Interface substitutions in an antibody Fv against a Planktothrix YkgJ family protein

An acidic protein surface is difficult to cover, because carboxylates removed from water need new hydrogen bonds or countercharges. The largely helical site on this YkgJ family cysteine cluster protein mixed such groups with glutamines and aromatic rings, so an antibody had to place polar and nonpolar side chains close together. All structures and outcomes described here were computed, and none was confirmed by experiment.

Target sequence: MTTWLCIKQCGACCHLDPSERPELDQYLAPKDLQLYLSLVGEDGWCINFDSETKECKIYDQRPRFCRVESDIFQELYGIEASELNDFAIDCCQQQIEGVYGDSSPEIERFNQAVGYES

Starting Fv: VH: EVQLVESGGGLVQPGGSLRLSCAASGLTLSSYFMSWVRQAPGKGLEWVSVFYPTGGTDNADSVKGRFTISRDNSKNTLYLQMNSLRAEDTAVYYCARVGHLNLLDVWGQGTTVTVSS VL: DIQMTQSPSSLSASVGDRVTITCRASQSISHRLNWYQQKPGKAPKLLIYAASRLQSGVPSRFSGSGSGTDFTLTISSLQPEDFAIYYCQEYKVLSPPLTFGPGTKVDIK

Computed backbone of the complex, before any changes:
Amino acid sequence: MTTWLCIKQCGACCHLDPSERPELDQYLAPKDLQLYLSLVGEDGWCINFDSETKECKIYDQRPRFCRVESDIFQELYGIEASELNDFAIDCCQQQIEGVYGDSSPEIERFNQAVGYES
Amino acid sequence: EVQLVESGGGLVQPGGSLRLSCAASGLTLSSYFMSWVRQAPGKGLEWVSVFYPTGGTDNADSVKGRFTISRDNSKNTLYLQMNSLRAEDTAVYYCARVGHLNLLDVWGQGTTVTVSS
Amino acid sequence: DIQMTQSPSSLSASVGDRVTITCRASQSISHRLNWYQQKPGKAPKLLIYAASRLQSGVPSRFSGSGSGTDFTLTISSLQPEDFAIYYCQEYKVLSPPLTFGPGTKVDIK
């Protein structure tokens, strides 16, 4: 049994580099896309990413596209509430693997924390 | 009960055009990714096109520029406009819902397109 | 682009046999693989998603395993209704599904 949660000292979701997300304009309305692009730092990381803690500086005030919430995911990705847990885990796994690697400490910690068995 | 029903297949000559329809019941098409997948006689499955909930679209390279996917929300119907048809487009065309892990969990029964002189 | 292969391309088996079908990706896809069953004249039906998760309504004799590049679909005790073609499909979340394997045909012996 798996339960999605955001782990400490990860920050993978803050790696916003648009070159790695060619479908971004298909998922985000123009206002959200403009906000997303305004958050991208020169190195591809979100300007609100704290590289020392590996966490978002504004976690509780994150934009809607950074939040794992049922109504938001249904609107943006067509995800039903019953599908949210599996989808969010898979999204985080994919992002963590892309940023840190398939065998990184970050993916191992995430999988352990959510109860994902390989 | 969720159903997808394709129609509009038939025999057409090379260079011709055809429009496929996929009528949905039991689900609201505008809430989901929808896709066309085809299968040539005796061959495997090939993804053709996808329609995003936001209105965006993507096509496989083999049909890019020739096929256009579209949706009419008032009729709860997905379409595939196929132009400049070629013999290699001969296939059964399926409409499918794309689920949360890009799984294709609801399929229609298919409509057959035959492109021959 | 990721290339998918399946082996064997076909096999013959008897009711009650344990059947194993493999799918191989040209590069690591982690666990991101779905399996489908297609009977003659019918649309494909989802069996397994995310490598190992059984779709609702699919008999427990079906199971999936693997990660990285090598994946396996197993039918623990083959039944008459299991004679079909089996396809794997790689995915990435938030991307269109791009690649199916070429299929493995399971025939009655």

Numbering is sequential along each chain. Antibody residues are marked HC (heavy chain) or LC (light chain), and unmarked residues belong to the target. Each trial was made from and compared with the baseline, the best design up to that point.

In the starting model, HC F33 and LC L94 rested against Y27 and Y77, and LC V93 lay across F87, D90, C91 and Q94. LC H31 and LC Y91 hydrogen-bonded to D90. Salt bridges joined LC R32 to D90 and E97, and LC R53 to D86.

Trial 1. LC L94F/S95L, in CDR-L3, produced a large predicted loss. The phenylalanine retained contact with Y27 and Y77 but gave up the leucine's contact with F87 and its backbone hydrogen bond to Y27. LC L95, like the serine before it, only grazed E23 and Y27. The added bulk apparently fitted poorly in this version of the loop.

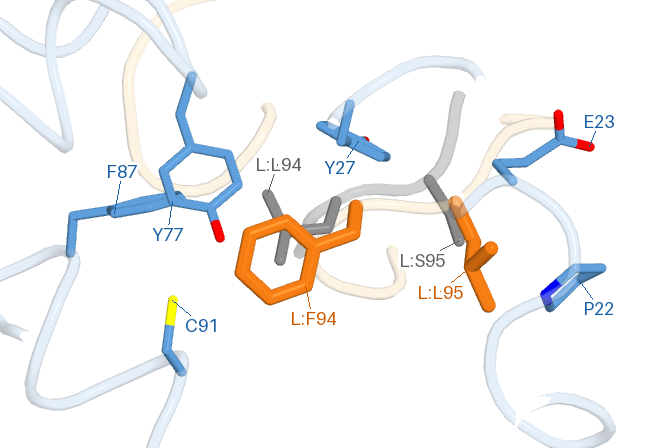
LC L94F/S95L with target E23, Y27, Y77 and F87, showing old side chains in gray, new ones in orange and target residues in blue. Here and below, any dashes link polar atoms that lie close in one sampled model; only those that persist from model to model count as bonds in the text.

Trial 2. HC G56T with LC V93S/L94M underperformed by a wide margin in silico. The complex could not be modelled reliably, leaving the new contacts unknown. HC G56 had only skirted Q26, whereas the LC positions had covered Y27, Y77, F87 and C91. A small polar serine may have suited that hydrophobic surface poorly, but its effect was not isolated.

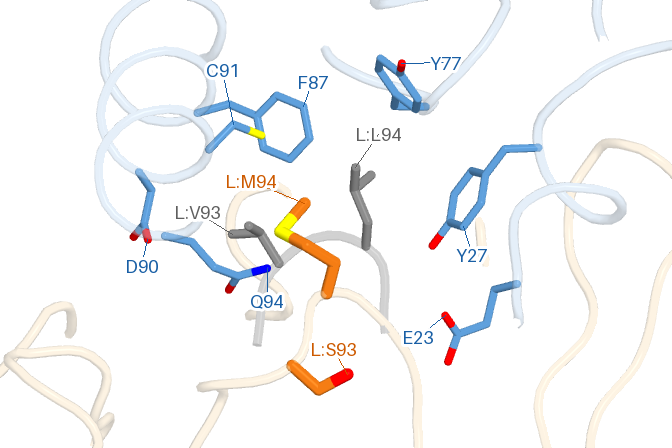
LC V93S/L94M, laid onto the baseline pose, with target Y27, Y77, F87 and C91.

Trial 3. With HC T54Y and LC Y49H, the modelled interaction became much weaker, and no dependable binding geometry emerged. HC T54, in CDR-H2, had hydrogen-bonded to the Q26 backbone and leaned on Y27, while framework residue LC Y49 had scarcely reached D86. A tyrosine might have been too long to reproduce the threonine's short-range bond.

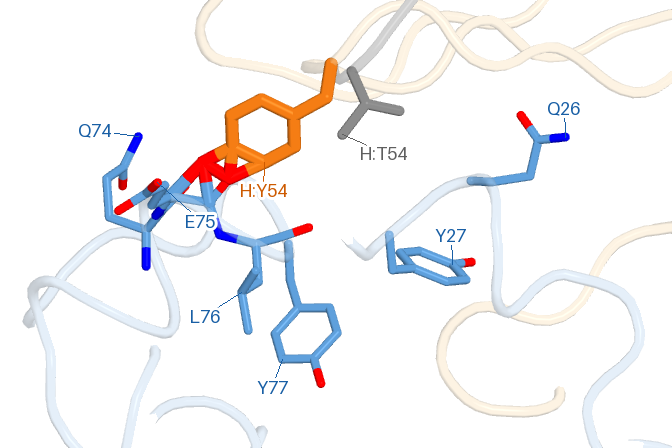
HC T54Y with target Q26, Y27 and Y77.

Trial 4. Predicted affinity decreased with HC G56S and LC L94F. The serine made fuller contact with Q26 than glycine had. The phenylalanine kept Y27, Y77 and F87 and reached C91, but the backbone hydrogen bond to Y27 disappeared. Wider coverage may not have compensated for that bond.

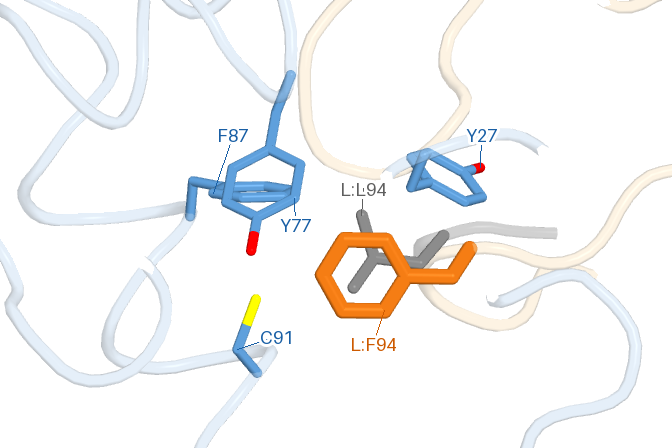
LC L94F with target Y27, Y77, F87 and C91.

Trial 5. HC G56S with LC V93I gave a predicted loss. HC S56 again settled against Q26, and the isoleucine preserved the valine's contacts with F87, D90, C91 and Q94, including its backbone hydrogen bond to Q94. These contacts did not explain the decline.

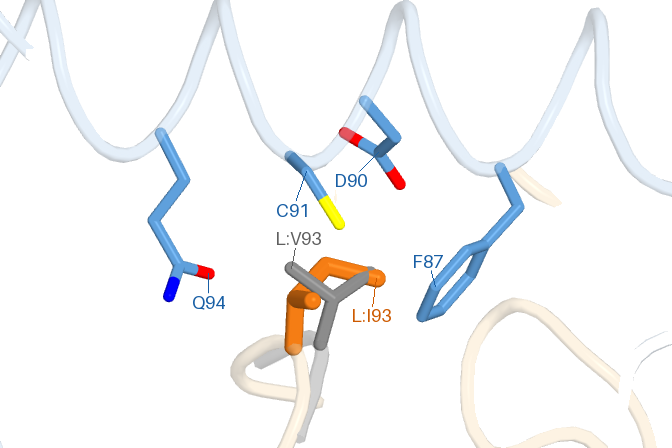
LC V93I with target F87, D90, C91 and Q94.

Trial 6. LC V93I/P96M gave a predicted gain. LC I93 kept the valine's partners. The proline had only brushed E23, whereas the longer, flexible methionine lay against the Y27 ring. The backbone hydrogen bond to Y27 moved from LC L94 to LC S95, and LC K92 came into contact with Q94, suggesting that CDR-L3 had resettled once the proline's constraint was removed. Both substitutions entered the baseline.

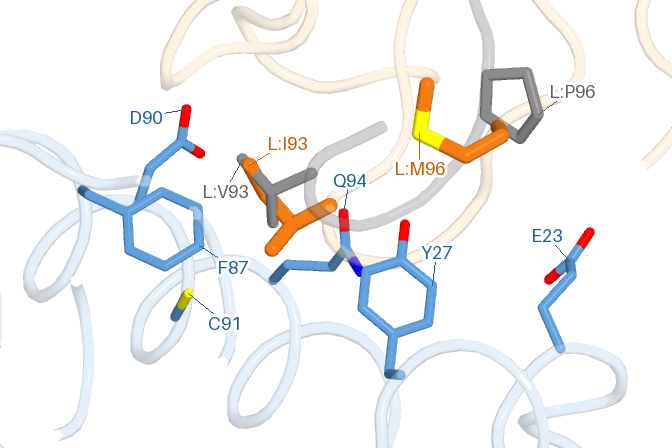
LC V93I/P96M with target E23, Y27, F87 and Q94.

Trial 7. HC S31G with LC S95T/M96A underperformed in silico. In CDR-H1, glycine lost the serine's backbone hydrogen bond to Q74 and only skimmed G78. LC T95 met E23, and the backbone bond to Y27 returned to LC L94. LC A96 could not replace the methionine against Y27, so reduced coverage of that ring was a plausible contributor.

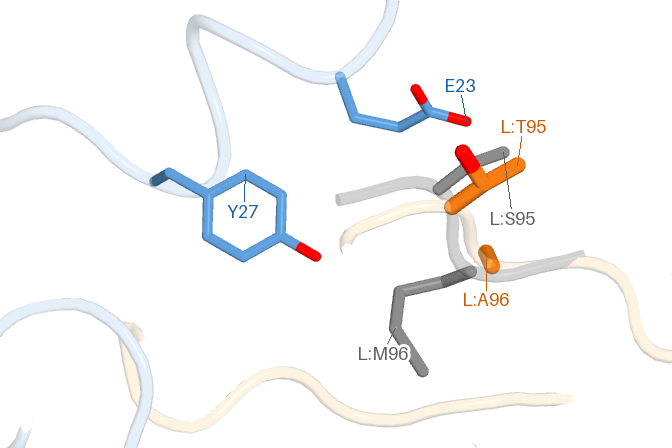
LC S95T/M96A with target E23 and Y27.

Trial 8. HC S31G/F33Y/G56L caused a large decrease in predicted affinity. HC G31 again lacked the bond to Q74. HC Y33 kept the phenylalanine's contacts with Y27 and Y77 but found no hydrogen bond to the target for its hydroxyl. HC L56 pressed against Q26, while neighbouring HC T57 lost its backbone bond to that residue. LC L94 regained a backbone bond to Y27, but the polar losses may have outweighed it.

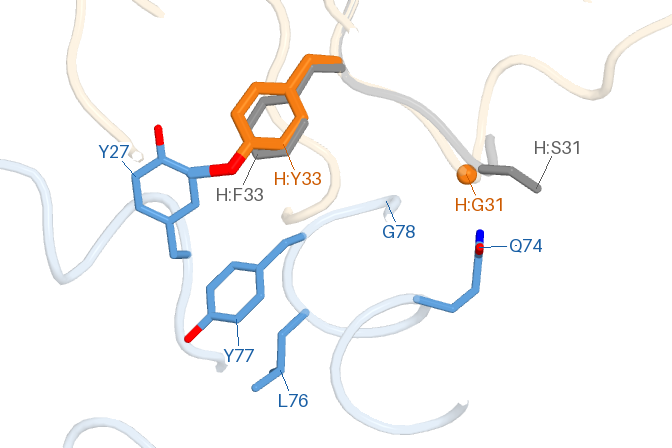
HC S31G/F33Y with target Y27, Q74, Y77 and G78.

Trial 9. The modelled interaction became stronger with HC G56S/D58N and LC L94F/S95L. HC D58 had placed a negative charge near E23, and the neutral asparagine hydrogen-bonded to it instead. HC Y52 and the LC M96 backbone also bonded to E23, and LC L95 lay against it. LC F94 extended the leucine's coverage of Y27 and Y77 to F87 and C91, while HC S56 met Q26. Hydrogen bonds to Y27, Q26 and D102 were lost from LC position 95, HC T57 and LC S28, respectively. The same LC pair had fared badly in trial 1, so relief of charge repulsion, the remodelled CDR-L3, or both probably made the difference. All four substitutions were carried forward.

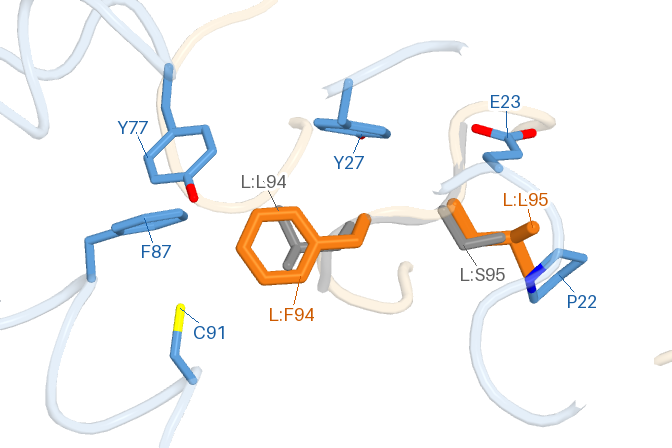
LC L94F/S95L with target E23, Y27, Y77, F87 and C91.

Trial 10. A predicted loss followed HC F33W/T57F with LC S30T/L95F. The tryptophan contacted Y27 but no longer Y77, and HC Y52 lost its own contact with Y27. HC F57 remained marginal to Q26. In CDR-L1, LC T30 touched E97 without the serine's hydrogen bond, and LC F95 met P22 in place of E23. The larger side chains appeared to disturb existing interactions more than they added new ones.

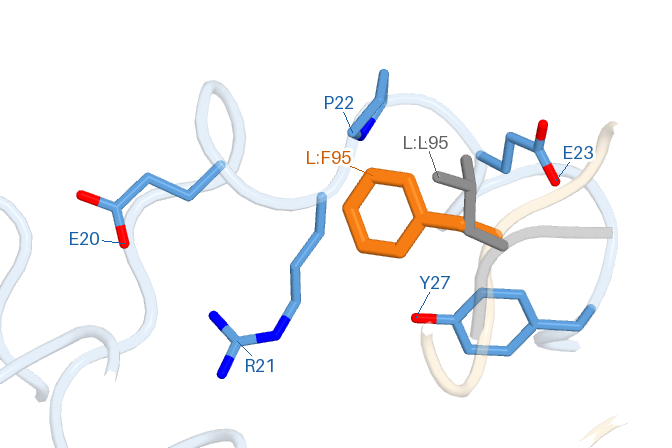
LC L95F with target P22, E23 and Y27.

Trial 11. HC S31N with LC Y91F made the modelled interaction much weaker. HC position 31, previously just grazing G78, regained a backbone hydrogen bond to Q74. Removing the LC Y91 hydroxyl, however, eliminated its bond to D90 and left the ring without a stable target contact. LC R32 also lost its salt bridge to D90, although LC R53 formed one. Disruption of the network around this carboxylate was the likeliest cause.

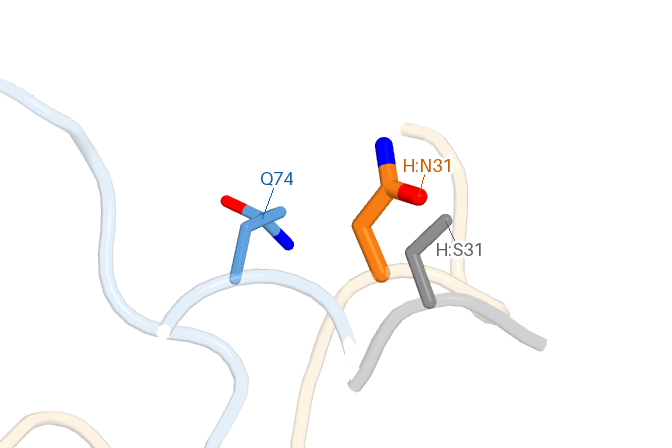
HC S31N with target Q74.

Trial 12. HC Y52N/L101F with LC H31R/F94L gave a large predicted loss and no trustworthy model of the complex. In the baseline, HC Y52 had bonded to E23 and covered Q26 and Y27, HC L101 had rested on F87 and D90, LC H31 had bonded to D90, and LC F94 had spanned the aromatic patch. With so many central positions changed, the loss could not be assigned to any one.

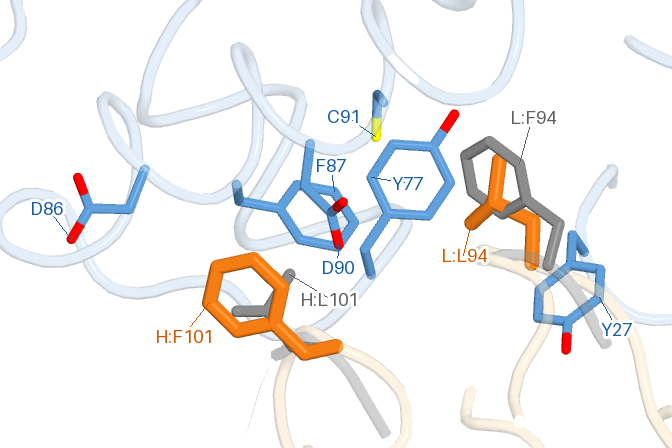
HC L101F and LC F94L with target Y27, Y77, F87 and D90.

Trial 13. Predicted affinity fell sharply with HC H100M and LC R53K/F94L/L95S. In CDR-H3, methionine touched E83, D86 and F87 but could not reproduce the histidine's hydrogen bond to E83. LC K53, in CDR-L2, lacked the arginine's salt bridge to D86. LC L94 withdrew from F87 and C91, and although LC S95 recovered the backbone bond to Y27, both it and HC N58 let go of E23. Losses across the acidic and aromatic surfaces probably accumulated.

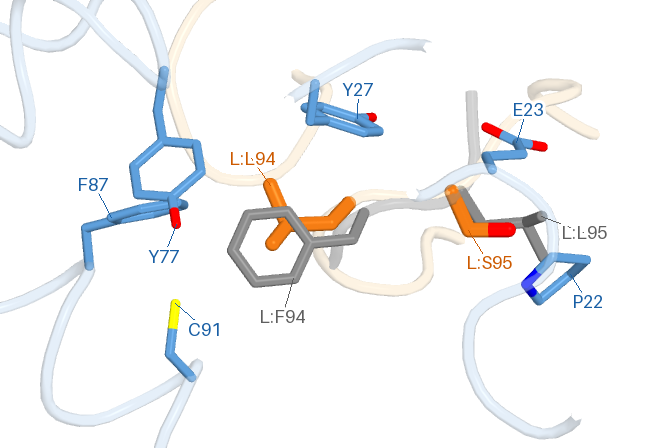
LC F94L/L95S with target E23, Y27, Y77, F87 and C91.

Trial 14. HC L103M with LC S52K/R53K outperformed the baseline in silico. LC S52 had made no stable contact, but the longer lysine hydrogen-bonded to the backbone of S118, the target's last residue. LC K53 maintained the salt bridge to D86, unlike in trial 13, and HC Y52 added contact with E23. Neither leucine nor methionine at HC position 103 engaged the target consistently. The added reach and positive charge near an acidic surface plausibly helped, and all three substitutions were retained.

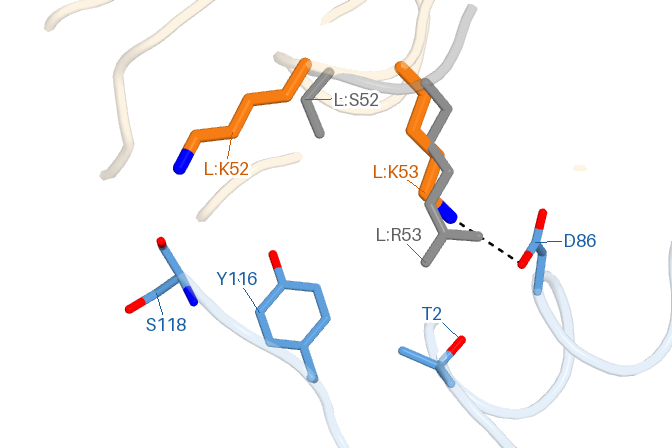
LC S52K/R53K with target D86, Y116 and S118.

Trial 15. HC S56I/L101I with LC R32I/I93A resulted in a large predicted loss, and the binding arrangement was too uncertain to interpret. LC R32 had bridged D90 and E97, a role that isoleucine could not fill. Alanine offered less surface than LC I93 had presented to F87, D90 and Q94. The HC substitutions added β-branching at positions that had faced Q26, F87 and D90, with unknown effect.

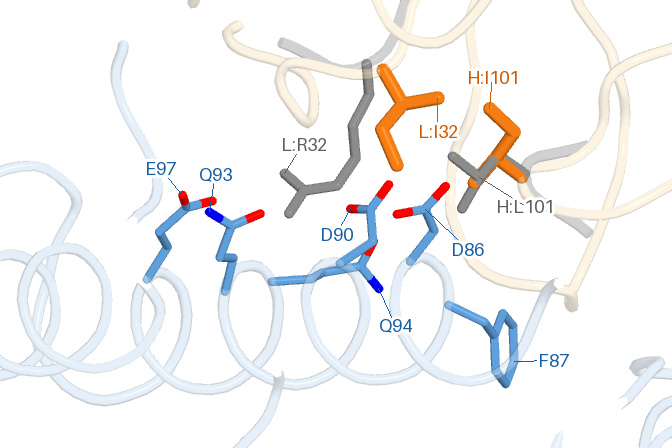
HC L101I and LC R32I, laid onto the baseline pose, with target F87, D90, Q94 and E97.

Trial 16. HC Y52R/H100N with LC K92Q strongly underperformed in silico. The arginine replaced the tyrosine's hydrogen bond to E23 with a salt bridge and also bonded to Q26 and Y27. However, HC N58 lost E23, LC M96 lost Y27, and LC R32 lost its bond to the D90 backbone. HC N100 kept the histidine's contact with E83 and added F87, while LC Q92 loosened the lysine's contact with Q94. The new polar interactions may have come at their neighbours' expense, although the contacts did not fully explain so large a decline.

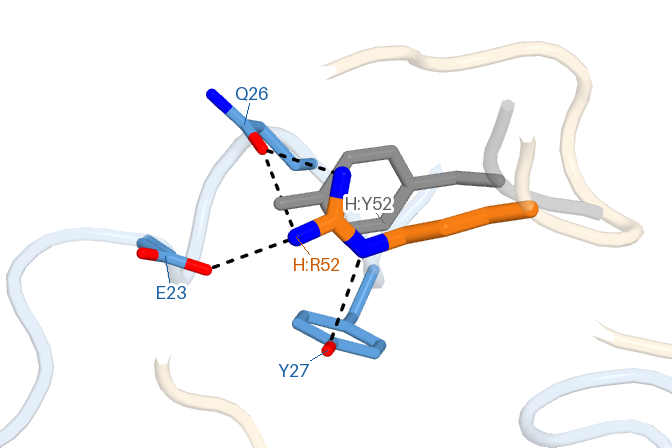
HC Y52R with target E23, Q26 and Y27.

The best design was that of trial 14, which carried HC G56S/D58N/L103M and LC S52K/R53K/V93I/L94F/S95L/P96M. It showed a large predicted gain over the starting Fv, and its interface was modelled with confidence.

Final Fv: VH: EVQLVESGGGLVQPGGSLRLSCAASGLTLSSYFMSWVRQAPGKGLEWVSVFYPTGSTNNADSVKGRFTISRDNSKNTLYLQMNSLRAEDTAVYYCARVGHLNMLDVWGQGTTVTVSS VL: DIQMTQSPSSLSASVGDRVTITCRASQSISHRLNWYQQKPGKAPKLLIYAAKKLQSGVPSRFSGSGSGTDFTLTISSLQPEDFAIYYCQEYKIFLMPLTFGPGTKVDIK

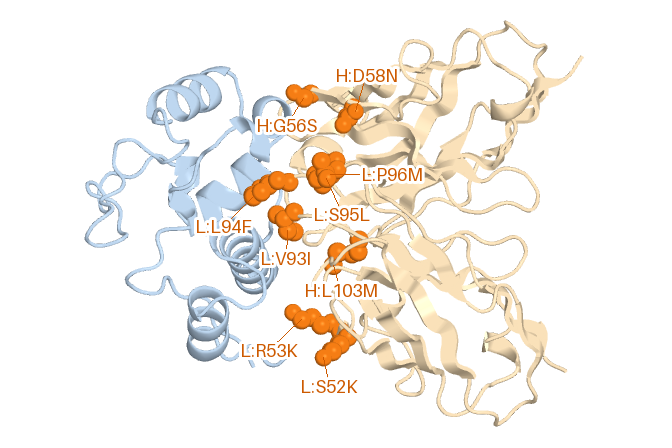
The final complex, with the target in pale blue, the Fv in pale orange and side chains that differ from the start as orange spheres.

Taken together, the predictions favoured hydrophobic coverage of Y27, Y77, F87 and C91, supplied by phenylalanines at HC 33 and LC 94 and aliphatic or methionine side chains at HC 101, LC 93 and LC 96. The preference at LC 94 and LC 95 depended on the surrounding sequence. On the acidic side, they favoured hydrogen-bond donors at LC H31 and LC Y91 for D90, an arginine at LC 32 spanning D90 and E97, a hydroxyl at LC S30 for E97, and a basic residue at LC 53 for D86, with LC K52 reaching S118. E23 was best served by the neutral donors HC Y52 and HC N58, and Q26 by the small polar side chains of HC T54 and HC S56.

The predictions argued against placing a carboxylate beside E23, removing donors from D90, trimming the side chains over the aromatic patch, or enlarging HC 33 and HC 54. Because every trial combined substitutions, these preferences remained inferences about positions acting together.